# Designing a minibinder against a Sphingobium DUF3168 protein

Target, a DUF3168 domain-containing protein from Sphingobium: MNGVAAVLQLLTTDDAVLALVAVDNIMAGVLPQGTQLPGIGVAPVSSVDLQFIPDEARRFTSDRVQATVMARTFPELQAILKAVKSAGDGKRPIVAGIDGVSVRTDGQGPWFMDEAAAIHIQPQDFRVTYTQDA

Starting binder, 64 residues: DPEEGRVDIKLSDEPPPRTYYIVPDEDGDDYSFTVYDDNGEVDVDDDVLDDIRDVYDFAKDQRQ

Folding the sequences together gives this model.
Amino acid sequence: MNGVAAVLQLLTTDDAVLALVAVDNIMAGVLPQGTQLPGIGVAPVSSVDLQFIPDEARRFTSDRVQATVMARTFPELQAILKAVKSAGDGKRPIVAGIDGVSVRTDGQGPWFMDEAAAIHIQPQDFRVTYTQDA
Amino acid sequence: DPEEGRVDIKLSDEPPPRTYYIVPDEDGDDYSFTVYDDNGEVDVDDDVLDDIRDVYDFAKDQRQ
């Protein structure tokens, strides 16, 4: 899913994010059990393709992408979320294989805890729009 | 022709992908649309409508 690649690229190249989260702890999908904290998992939520004409080579796509932040404390989580939100807000990265990439924030989900593991968790959603030729 | 002016939509939030089409009704700078599947006019969840609107707005802005 190209939206995940775009968001990963923004998060793994952002100085404020990398000051708080090791680049090896920012990954596609769900963070594995035992991942060192803090960490960020970047997962697809939905992807919608549009064609104006059947068999049109150009496709218009809007992806919703969720960056789930996991941290050992609530203040650490909040600091990371602020950096993550800024890293993906109103950006136009160049991403291999797709054109006209635009990324914006699309809301935050609720904070919650994995109480057994003492992990604070909160997602930041992004909307990614782009085109690609067939 | 009910298929004239249709815009094809593919939603890939879960397998298998769901296919729809919309028939936009343009009125100046505004528009409305009805969503269809293979069985005719269909009601979809609000979050699906939002996703369709987002991609259509994006595509309209790109089309010159």

The site is a stretch of the target's β-sheet. The binder's first strand pairs with target Ser47, Asp49 and Gln51, while its helix covers target Val48, Leu50, Phe52 and Phe60 and reaches Arg104 and Arg127. All structures and outcomes here are computed predictions that no experiment has verified.

## 1. p.Ser12Thr and p.Asp51Ser

Relative to the starting design, p.Ser12Thr and p.Asp51Ser make the predicted interaction weaker. Binder Thr12 keeps the loop's backbone hydrogen bond to target Ser47. In the helix, Asp51 hydrogen-bonds to target Ser46, forms a salt bridge with Arg127 and rests on Val48, whereas the shorter, neutral serine only grazes Val48. Losing the carboxylate is the likelier cause, though the mutations are not separated. Both are dropped.

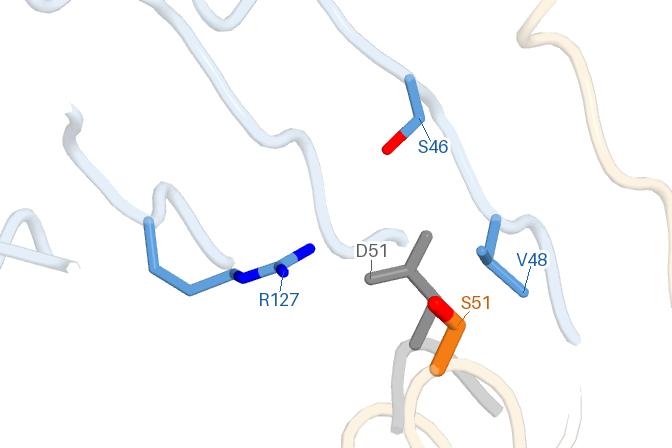
p.Asp51Ser beside target Ser46, Val48 and Arg127, with the old side chain gray, the new one orange and target residues blue. In every panel, a dashed line is a polar contact in that particular model; only those that persist from model to model count as bonds in the text.

## 2. p.Asp54His

The binder is changed by p.Asp54His, and predicted binding is enhanced. Helix residue Asp54 forms salt bridges with target Arg104 and Arg127. Histidine instead hydrogen-bonds to Arg104 and lies against Arg127, which gains a salt bridge from binder Asp50. A polar ring may suit the flat ends of these arginines while a neighboring acid supplies the charge. The mutation is carried forward.

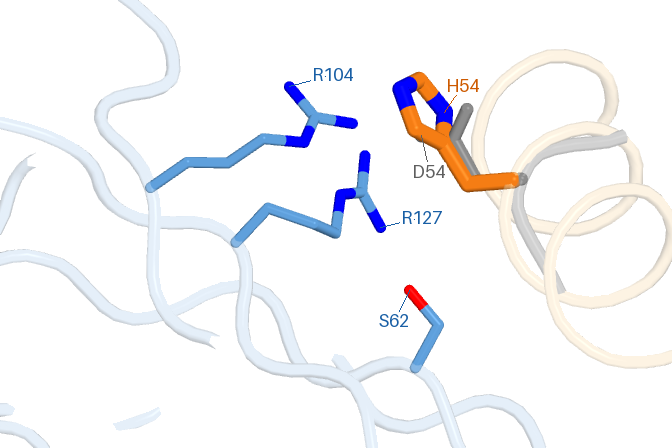
p.Asp54His with target Ser62, Arg104 and Arg127.

## 3. p.Gly5Ala and p.Ile9Val

Compared with the best design so far, p.Gly5Ala and p.Ile9Val are predicted to give a better binder. Both lie in the first strand. Gly5 has no steady contact, but Ala5 sits on target Leu50 and Phe52. Ile9 touches target Leu50, while Val9 meets Val48.

The pose shifts too. Binder Arg6 takes over from Asp8 in backbone pairing with target Gln51, and binder Glu4 pairs with target Ile53. The strand appears to slide by two residues, bringing a new methyl group onto the hydrophobic patch. Neither mutation can be credited alone, and both are kept.

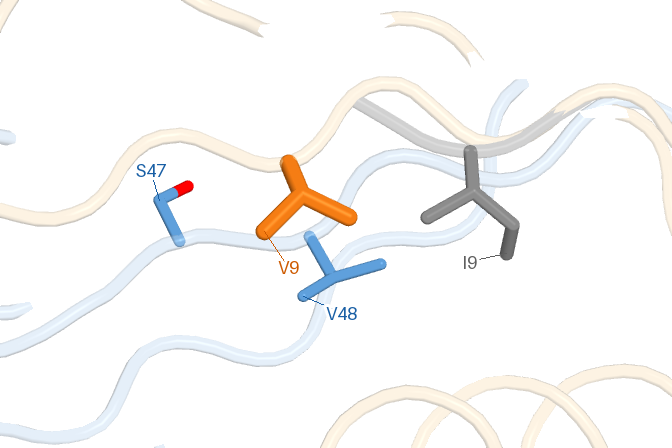
p.Ile9Val near target Ser47 and Val48, with the old binder laid onto the new pose.

## 4. p.Ala5Lys and p.Asp51Ile

Under p.Ala5Lys and p.Asp51Ile, the expected affinity falls sharply. The variant has no reliable modelled placement, so only the old contacts offer clues. Lysine brings a long, charged chain to where binder Ala5 meets target Leu50 and Phe52. Isoleucine cannot reproduce the polar bonds from binder Asp51 to target Ser46 and Arg127. Either mismatch could be responsible, and neither mutation is retained.

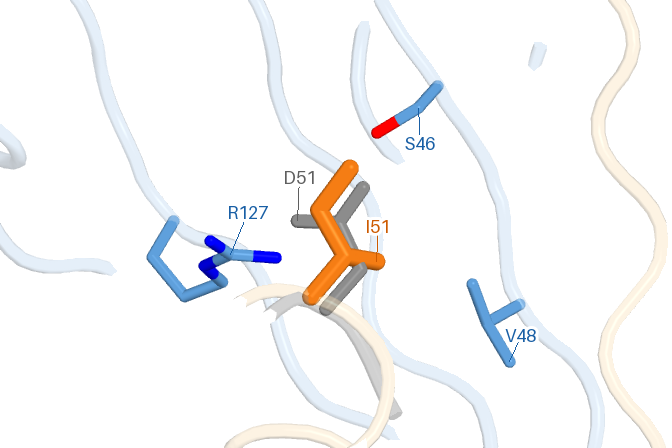
p.Asp51Ile by target Ser46, Val48 and Arg127, with the variant laid onto the earlier pose.

## 5. p.Val7Leu and p.Asp51Ser

Relative to the best design so far, p.Val7Leu and p.Asp51Ser make the modelled interaction much weaker. Strand residue Val7 spans target Val48 and Leu50, but leucine reaches only Leu50. Binder Ser51 rests on target Val48 without aspartate's bonds to Ser46 and Arg127. The cost exceeds that in variant 1, which may implicate leucine as well, although the pose has changed since then. Both are discarded.

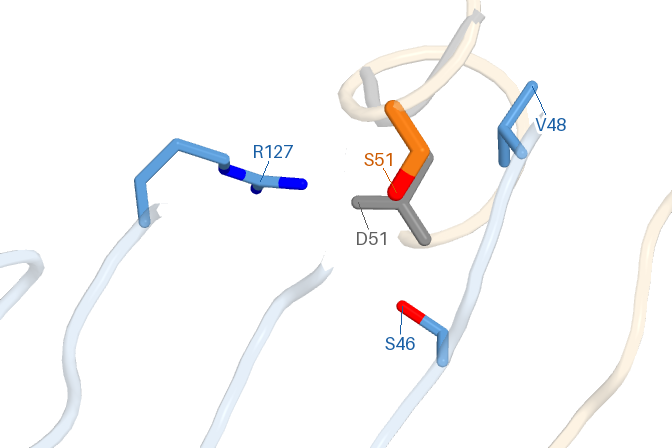
p.Asp51Ser with target Ser46, Val48 and Arg127.

## 6. p.Glu3Asp and p.Arg6Glu

With p.Glu3Asp and p.Arg6Glu, predicted binding is severely impaired. Binder loop residue Glu3 leans on target Phe52, and strand residue Arg6 pairs with target Gln51 through its backbone. The variant's position is too uncertain to assign new contacts. Glutamate could make the same backbone bond, so the old contacts do not explain the loss, though reversing a charge on an already acidic binder may unsettle the strand. The pair is dropped.

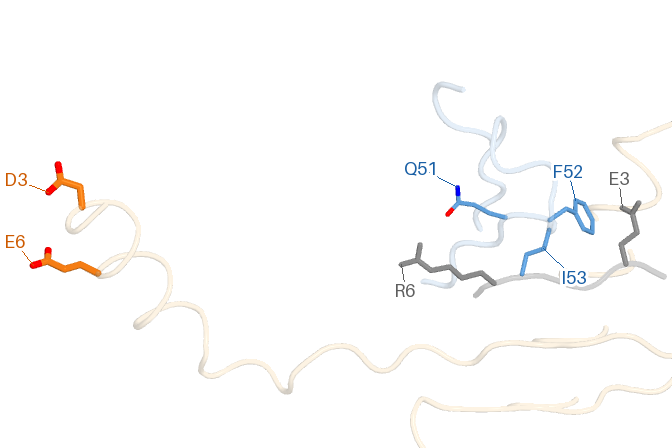
p.Arg6Glu and p.Glu3Asp near target Gln51, Phe52 and Ile53, with the variant laid onto the earlier pose.

## 7. p.Val7Gln and p.Leu11Tyr

Together, p.Val7Gln and p.Leu11Tyr are predicted to make a far poorer binder, with no dependable bound arrangement. Glutamine puts a polar amide where binder Val7 covers target Val48 and Leu50. Binder Leu11, later in the strand, only brushes target Val45 and Ser46. Disrupting the hydrophobic contact is the more obvious explanation, but tyrosine's bulk may contribute. Neither is kept.

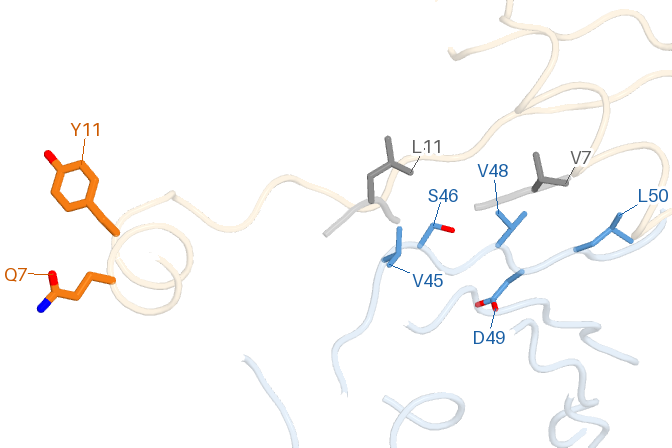
p.Val7Gln and p.Leu11Tyr along target Val45, Ser46, Val48, Asp49 and Leu50, with the variant laid onto the earlier pose.

## 8. p.Glu3Ala and p.Gln62Ala

Under p.Glu3Ala and p.Gln62Ala, the computed affinity moves upward. Binder residue 3 leaves target Phe52 and just touches Ile53, while binder Glu4 takes up contact with Phe52. In the helix, Ala62 rests on target Phe60 as glutamine did. Trimming flexible polar chains beside these aromatic rings may help, and alanine favors helices, but the individual contributions are unresolved. Both are carried forward.

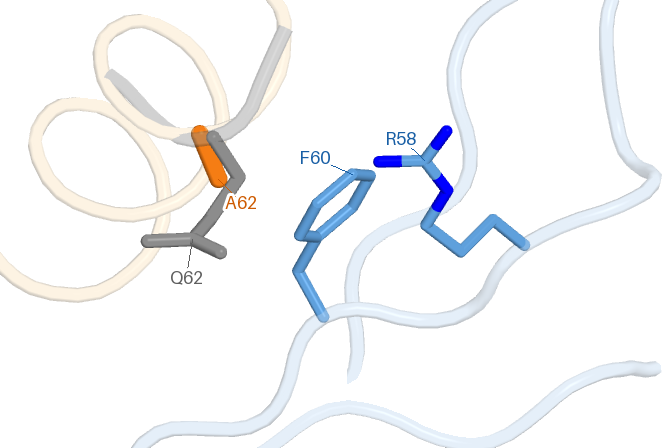
p.Gln62Ala beside target Arg58 and Phe60.

## 9. p.Val7Leu and p.Asp50Tyr

Against the best design so far, p.Val7Leu and p.Asp50Tyr make the predicted interaction much weaker. No trustworthy complex emerges. Tyrosine removes the charge that binder helix residue Asp50 offers target Arg127, and leucine reshapes the strand's contact with target Val48 and Leu50. Every variant replacing Val7 fares badly, suggesting a need for its compact, β-branched shape, though each carries another mutation. Both are dropped.

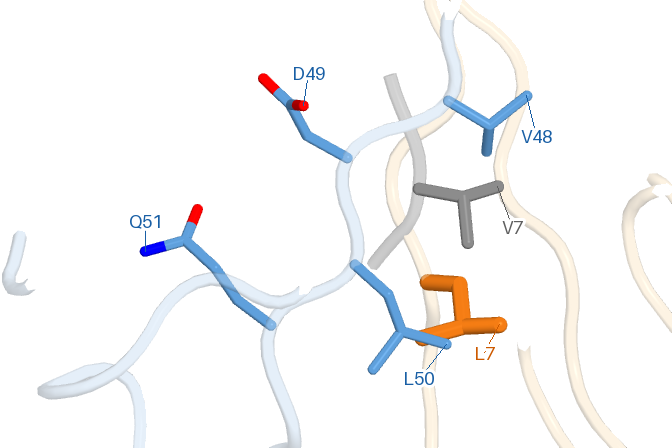
p.Val7Leu by target Val48, Asp49, Leu50 and Gln51, with the variant laid onto the earlier pose.

## 10. p.Arg63Met

The binder is changed by p.Arg63Met, with no net effect on predicted binding. At the helix's end, Arg63 lies against target Phe52, and methionine touches both Phe52 and Phe60. A flexible nonpolar chain suits these rings, but extra contact at the rim apparently adds little. Arg63 stays.

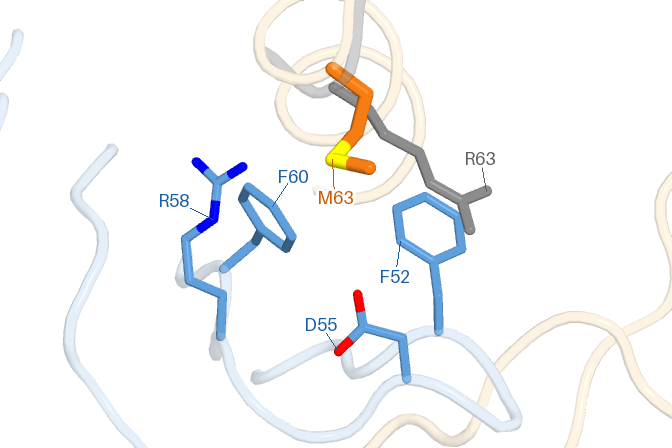
p.Arg63Met among target Phe52, Asp55, Arg58 and Phe60.

## 11. p.Ser12Ala and p.Lys60Arg

The mutations p.Ser12Ala and p.Lys60Arg give an essentially equivalent binder in the prediction. Binder Ser12 hydrogen-bonds to the backbone of target Pro44 and Val45. Alanine lacks the hydroxyl but nestles against both and keeps the backbone pairing with Val45. Binder helix residue 60 only skims target Phe52 as either lysine or arginine. The salt bridge from binder Asp50 to target Arg127 also disappears without evident cost. Neither mutation is adopted.

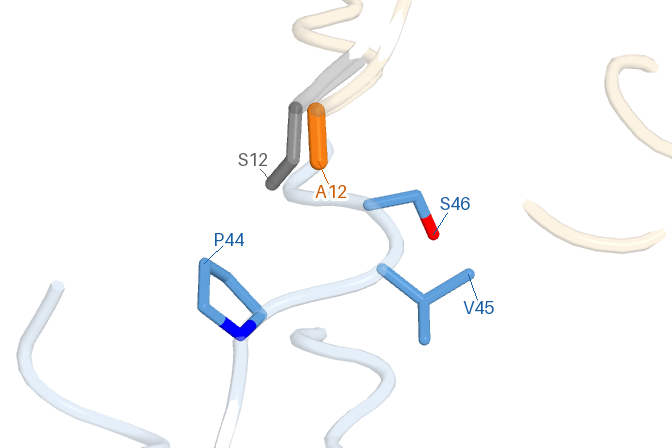
p.Ser12Ala with target Pro44, Val45 and Ser46.

## 12. p.Ser12Tyr

Under p.Ser12Tyr, the expected affinity hardly moves. The ring trades serine's side-chain hydrogen bonds for contact along target Pro44, Val45 and Ser46, and the backbone bond to Val45 persists. Since alanine is also tolerated, this loop position probably works mainly through its backbone. Ser12 is retained.

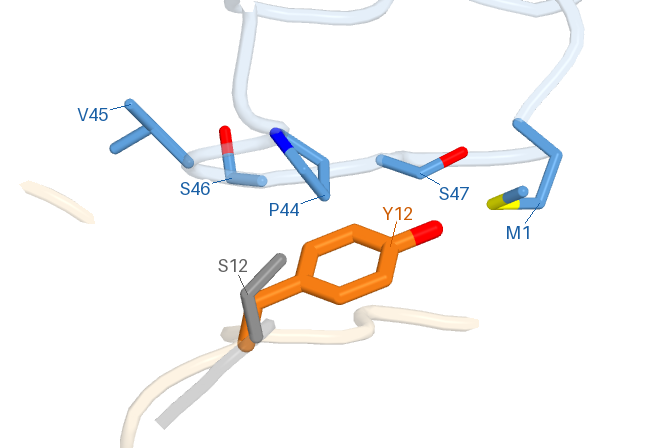
p.Ser12Tyr near target Met1, Pro44, Val45, Ser46 and Ser47.

## 13. p.Glu4Val and p.Asp8Thr

Relative to the best design so far, p.Glu4Val and p.Asp8Thr make the modelled interaction neither stronger nor weaker. Binder Val4 loses glutamate's contact with target Phe52 but still pairs with Ile53. Binder Thr8 pairs with target Asp49 just as aspartate does. Both new residues suit strands, and the preserved backbone bonds may be what counts. Neither is carried forward.

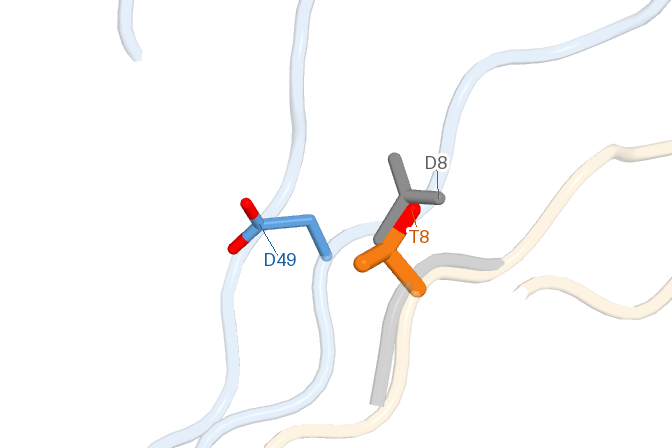
p.Asp8Thr opposite target Asp49.

## 14. p.Arg6Gln and p.Tyr56Phe

With p.Arg6Gln and p.Tyr56Phe, predicted binding suffers greatly, and the binder cannot be placed with confidence. Binder Arg6 pairs with target Gln51, and helix residue Tyr56 rests on target Leu50. In principle both contacts could survive, so they leave the result unexplained. As in variant 6, a large loss accompanies removal of the arginine, but tyrosine's hydroxyl may matter too. Both mutations are discarded.

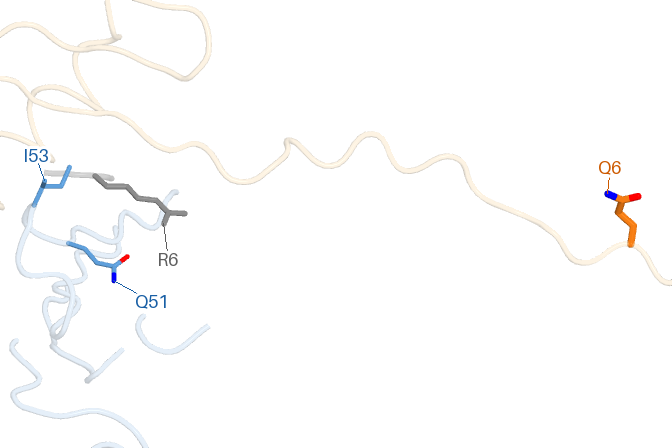
p.Arg6Gln near target Gln51 and Ile53, with the variant laid onto the earlier pose.

## 15. p.Asp8Thr

On its own, p.Asp8Thr is predicted to give an equivalent binder. Backbone pairing with target Asp49 is unchanged, and binder Arg6 gains a salt bridge to target Glu56. Removing an acid opposite another acid might seem helpful, but as in variant 13 no benefit appears. Asp8 stays.

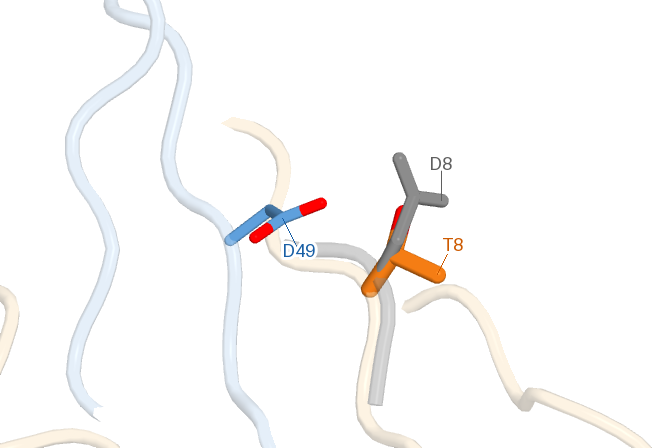
p.Asp8Thr beside target Asp49.

## 16. p.His54Arg and p.Arg63Gln

Under p.His54Arg and p.Arg63Gln, the computed affinity stays about level. Binder His54 by now hydrogen-bonds to both target Arg104 and Arg127. Arginine gives up these bonds and brings a like charge close to Arg127, while binder Gln63 keeps the contact with target Phe52. Binder Val7, Asp50 and Asp51 also lose links to target Val48, Arg127 and Ser46, respectively. The contacts do not explain why this costs so little. Neither mutation is kept.

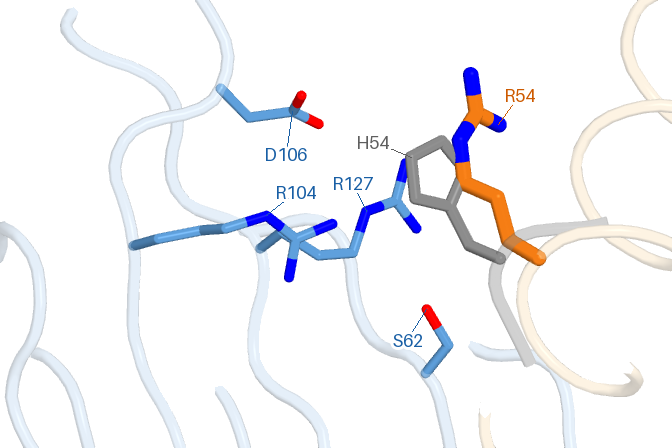
p.His54Arg among target Ser62, Arg104, Asp106 and Arg127.

## 17. p.Leu11Arg

The binder is changed by p.Leu11Arg, and predicted binding is essentially unaffected. Like leucine, arginine makes only glancing contact with target Val45 and Ser46, which probably explains why a charge is tolerated. Elsewhere, binder Arg63 gains a salt bridge to target Glu56, while binder Asp50 loses its bridge to target Arg127. Leu11 remains.

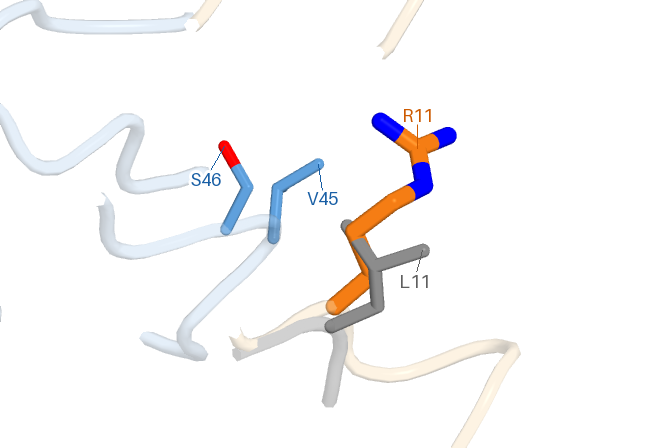
p.Leu11Arg near target Val45 and Ser46.

## 18. p.Leu11Trp and p.Tyr56Phe

Compared with the best design so far, p.Leu11Trp and p.Tyr56Phe are predicted to make a poorer binder. Binder Trp11 lies more fully against target Ser46 than leucine does, and Phe56 still meets target Leu50. However, binder Val55 loses contact with target Phe60, hinting that the helix sits differently. Either the bulky ring or the missing hydroxyl could be responsible. Both mutations are dropped.

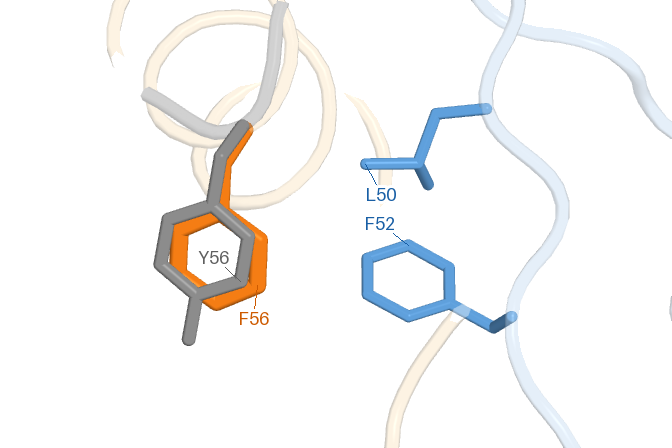
p.Tyr56Phe with target Leu50 and Phe52.

## The resulting design

The best design overall is variant 8, which carries p.Glu3Ala, p.Gly5Ala, p.Ile9Val, p.Asp54His and p.Gln62Ala. It is predicted to bind far better than the starting design, and its interface is modelled with confidence.

Final sequence: DPAEARVDVKLSDEPPPRTYYIVPDEDGDDYSFTVYDDNGEVDVDDDVLDDIRHVYDFAKDARQ

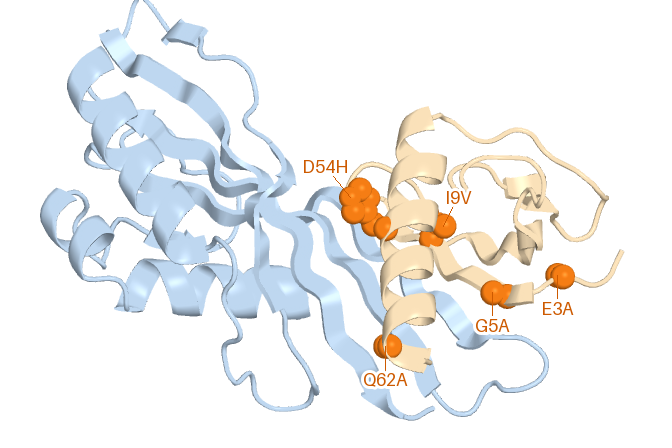
The whole final complex, with the target pale blue, the binder pale orange and side chains that differ from the start as orange spheres.

## What this target wants from a binder

The predictions favor a strand that extends the target's sheet, with binder residues 4, 6, 8, 10 and 12 pairing with target Ile53, Gln51, Asp49, Ser47 and Val45. Between them, compact nonpolar side chains at Ala5, Val7 and Val9 cover target Val48, Leu50 and Phe52.

The helix completes the hydrophobic contact. Binder Val55 sits over target Val48, Leu50 and Phe60, Tyr56 meets Leu50, and Phe58 lies on Phe60 and Thr129 through Thr131. Alanine suffices at binder positions 59 and 62. Near target Ser46 and Arg127, the predictions favor an acid at binder position 51. At position 54 they prefer histidine to aspartate, although a variant with arginine holds level.

Binder positions 8, 12 and 63 accept other side chains without predicted gain, and the Asp50 salt bridge appears dispensable. The predictions argue against lysine at position 5, large aromatics at position 11, and replacing Arg6, Val7, Asp51 or Tyr56, though each of these cautions rests on paired mutations.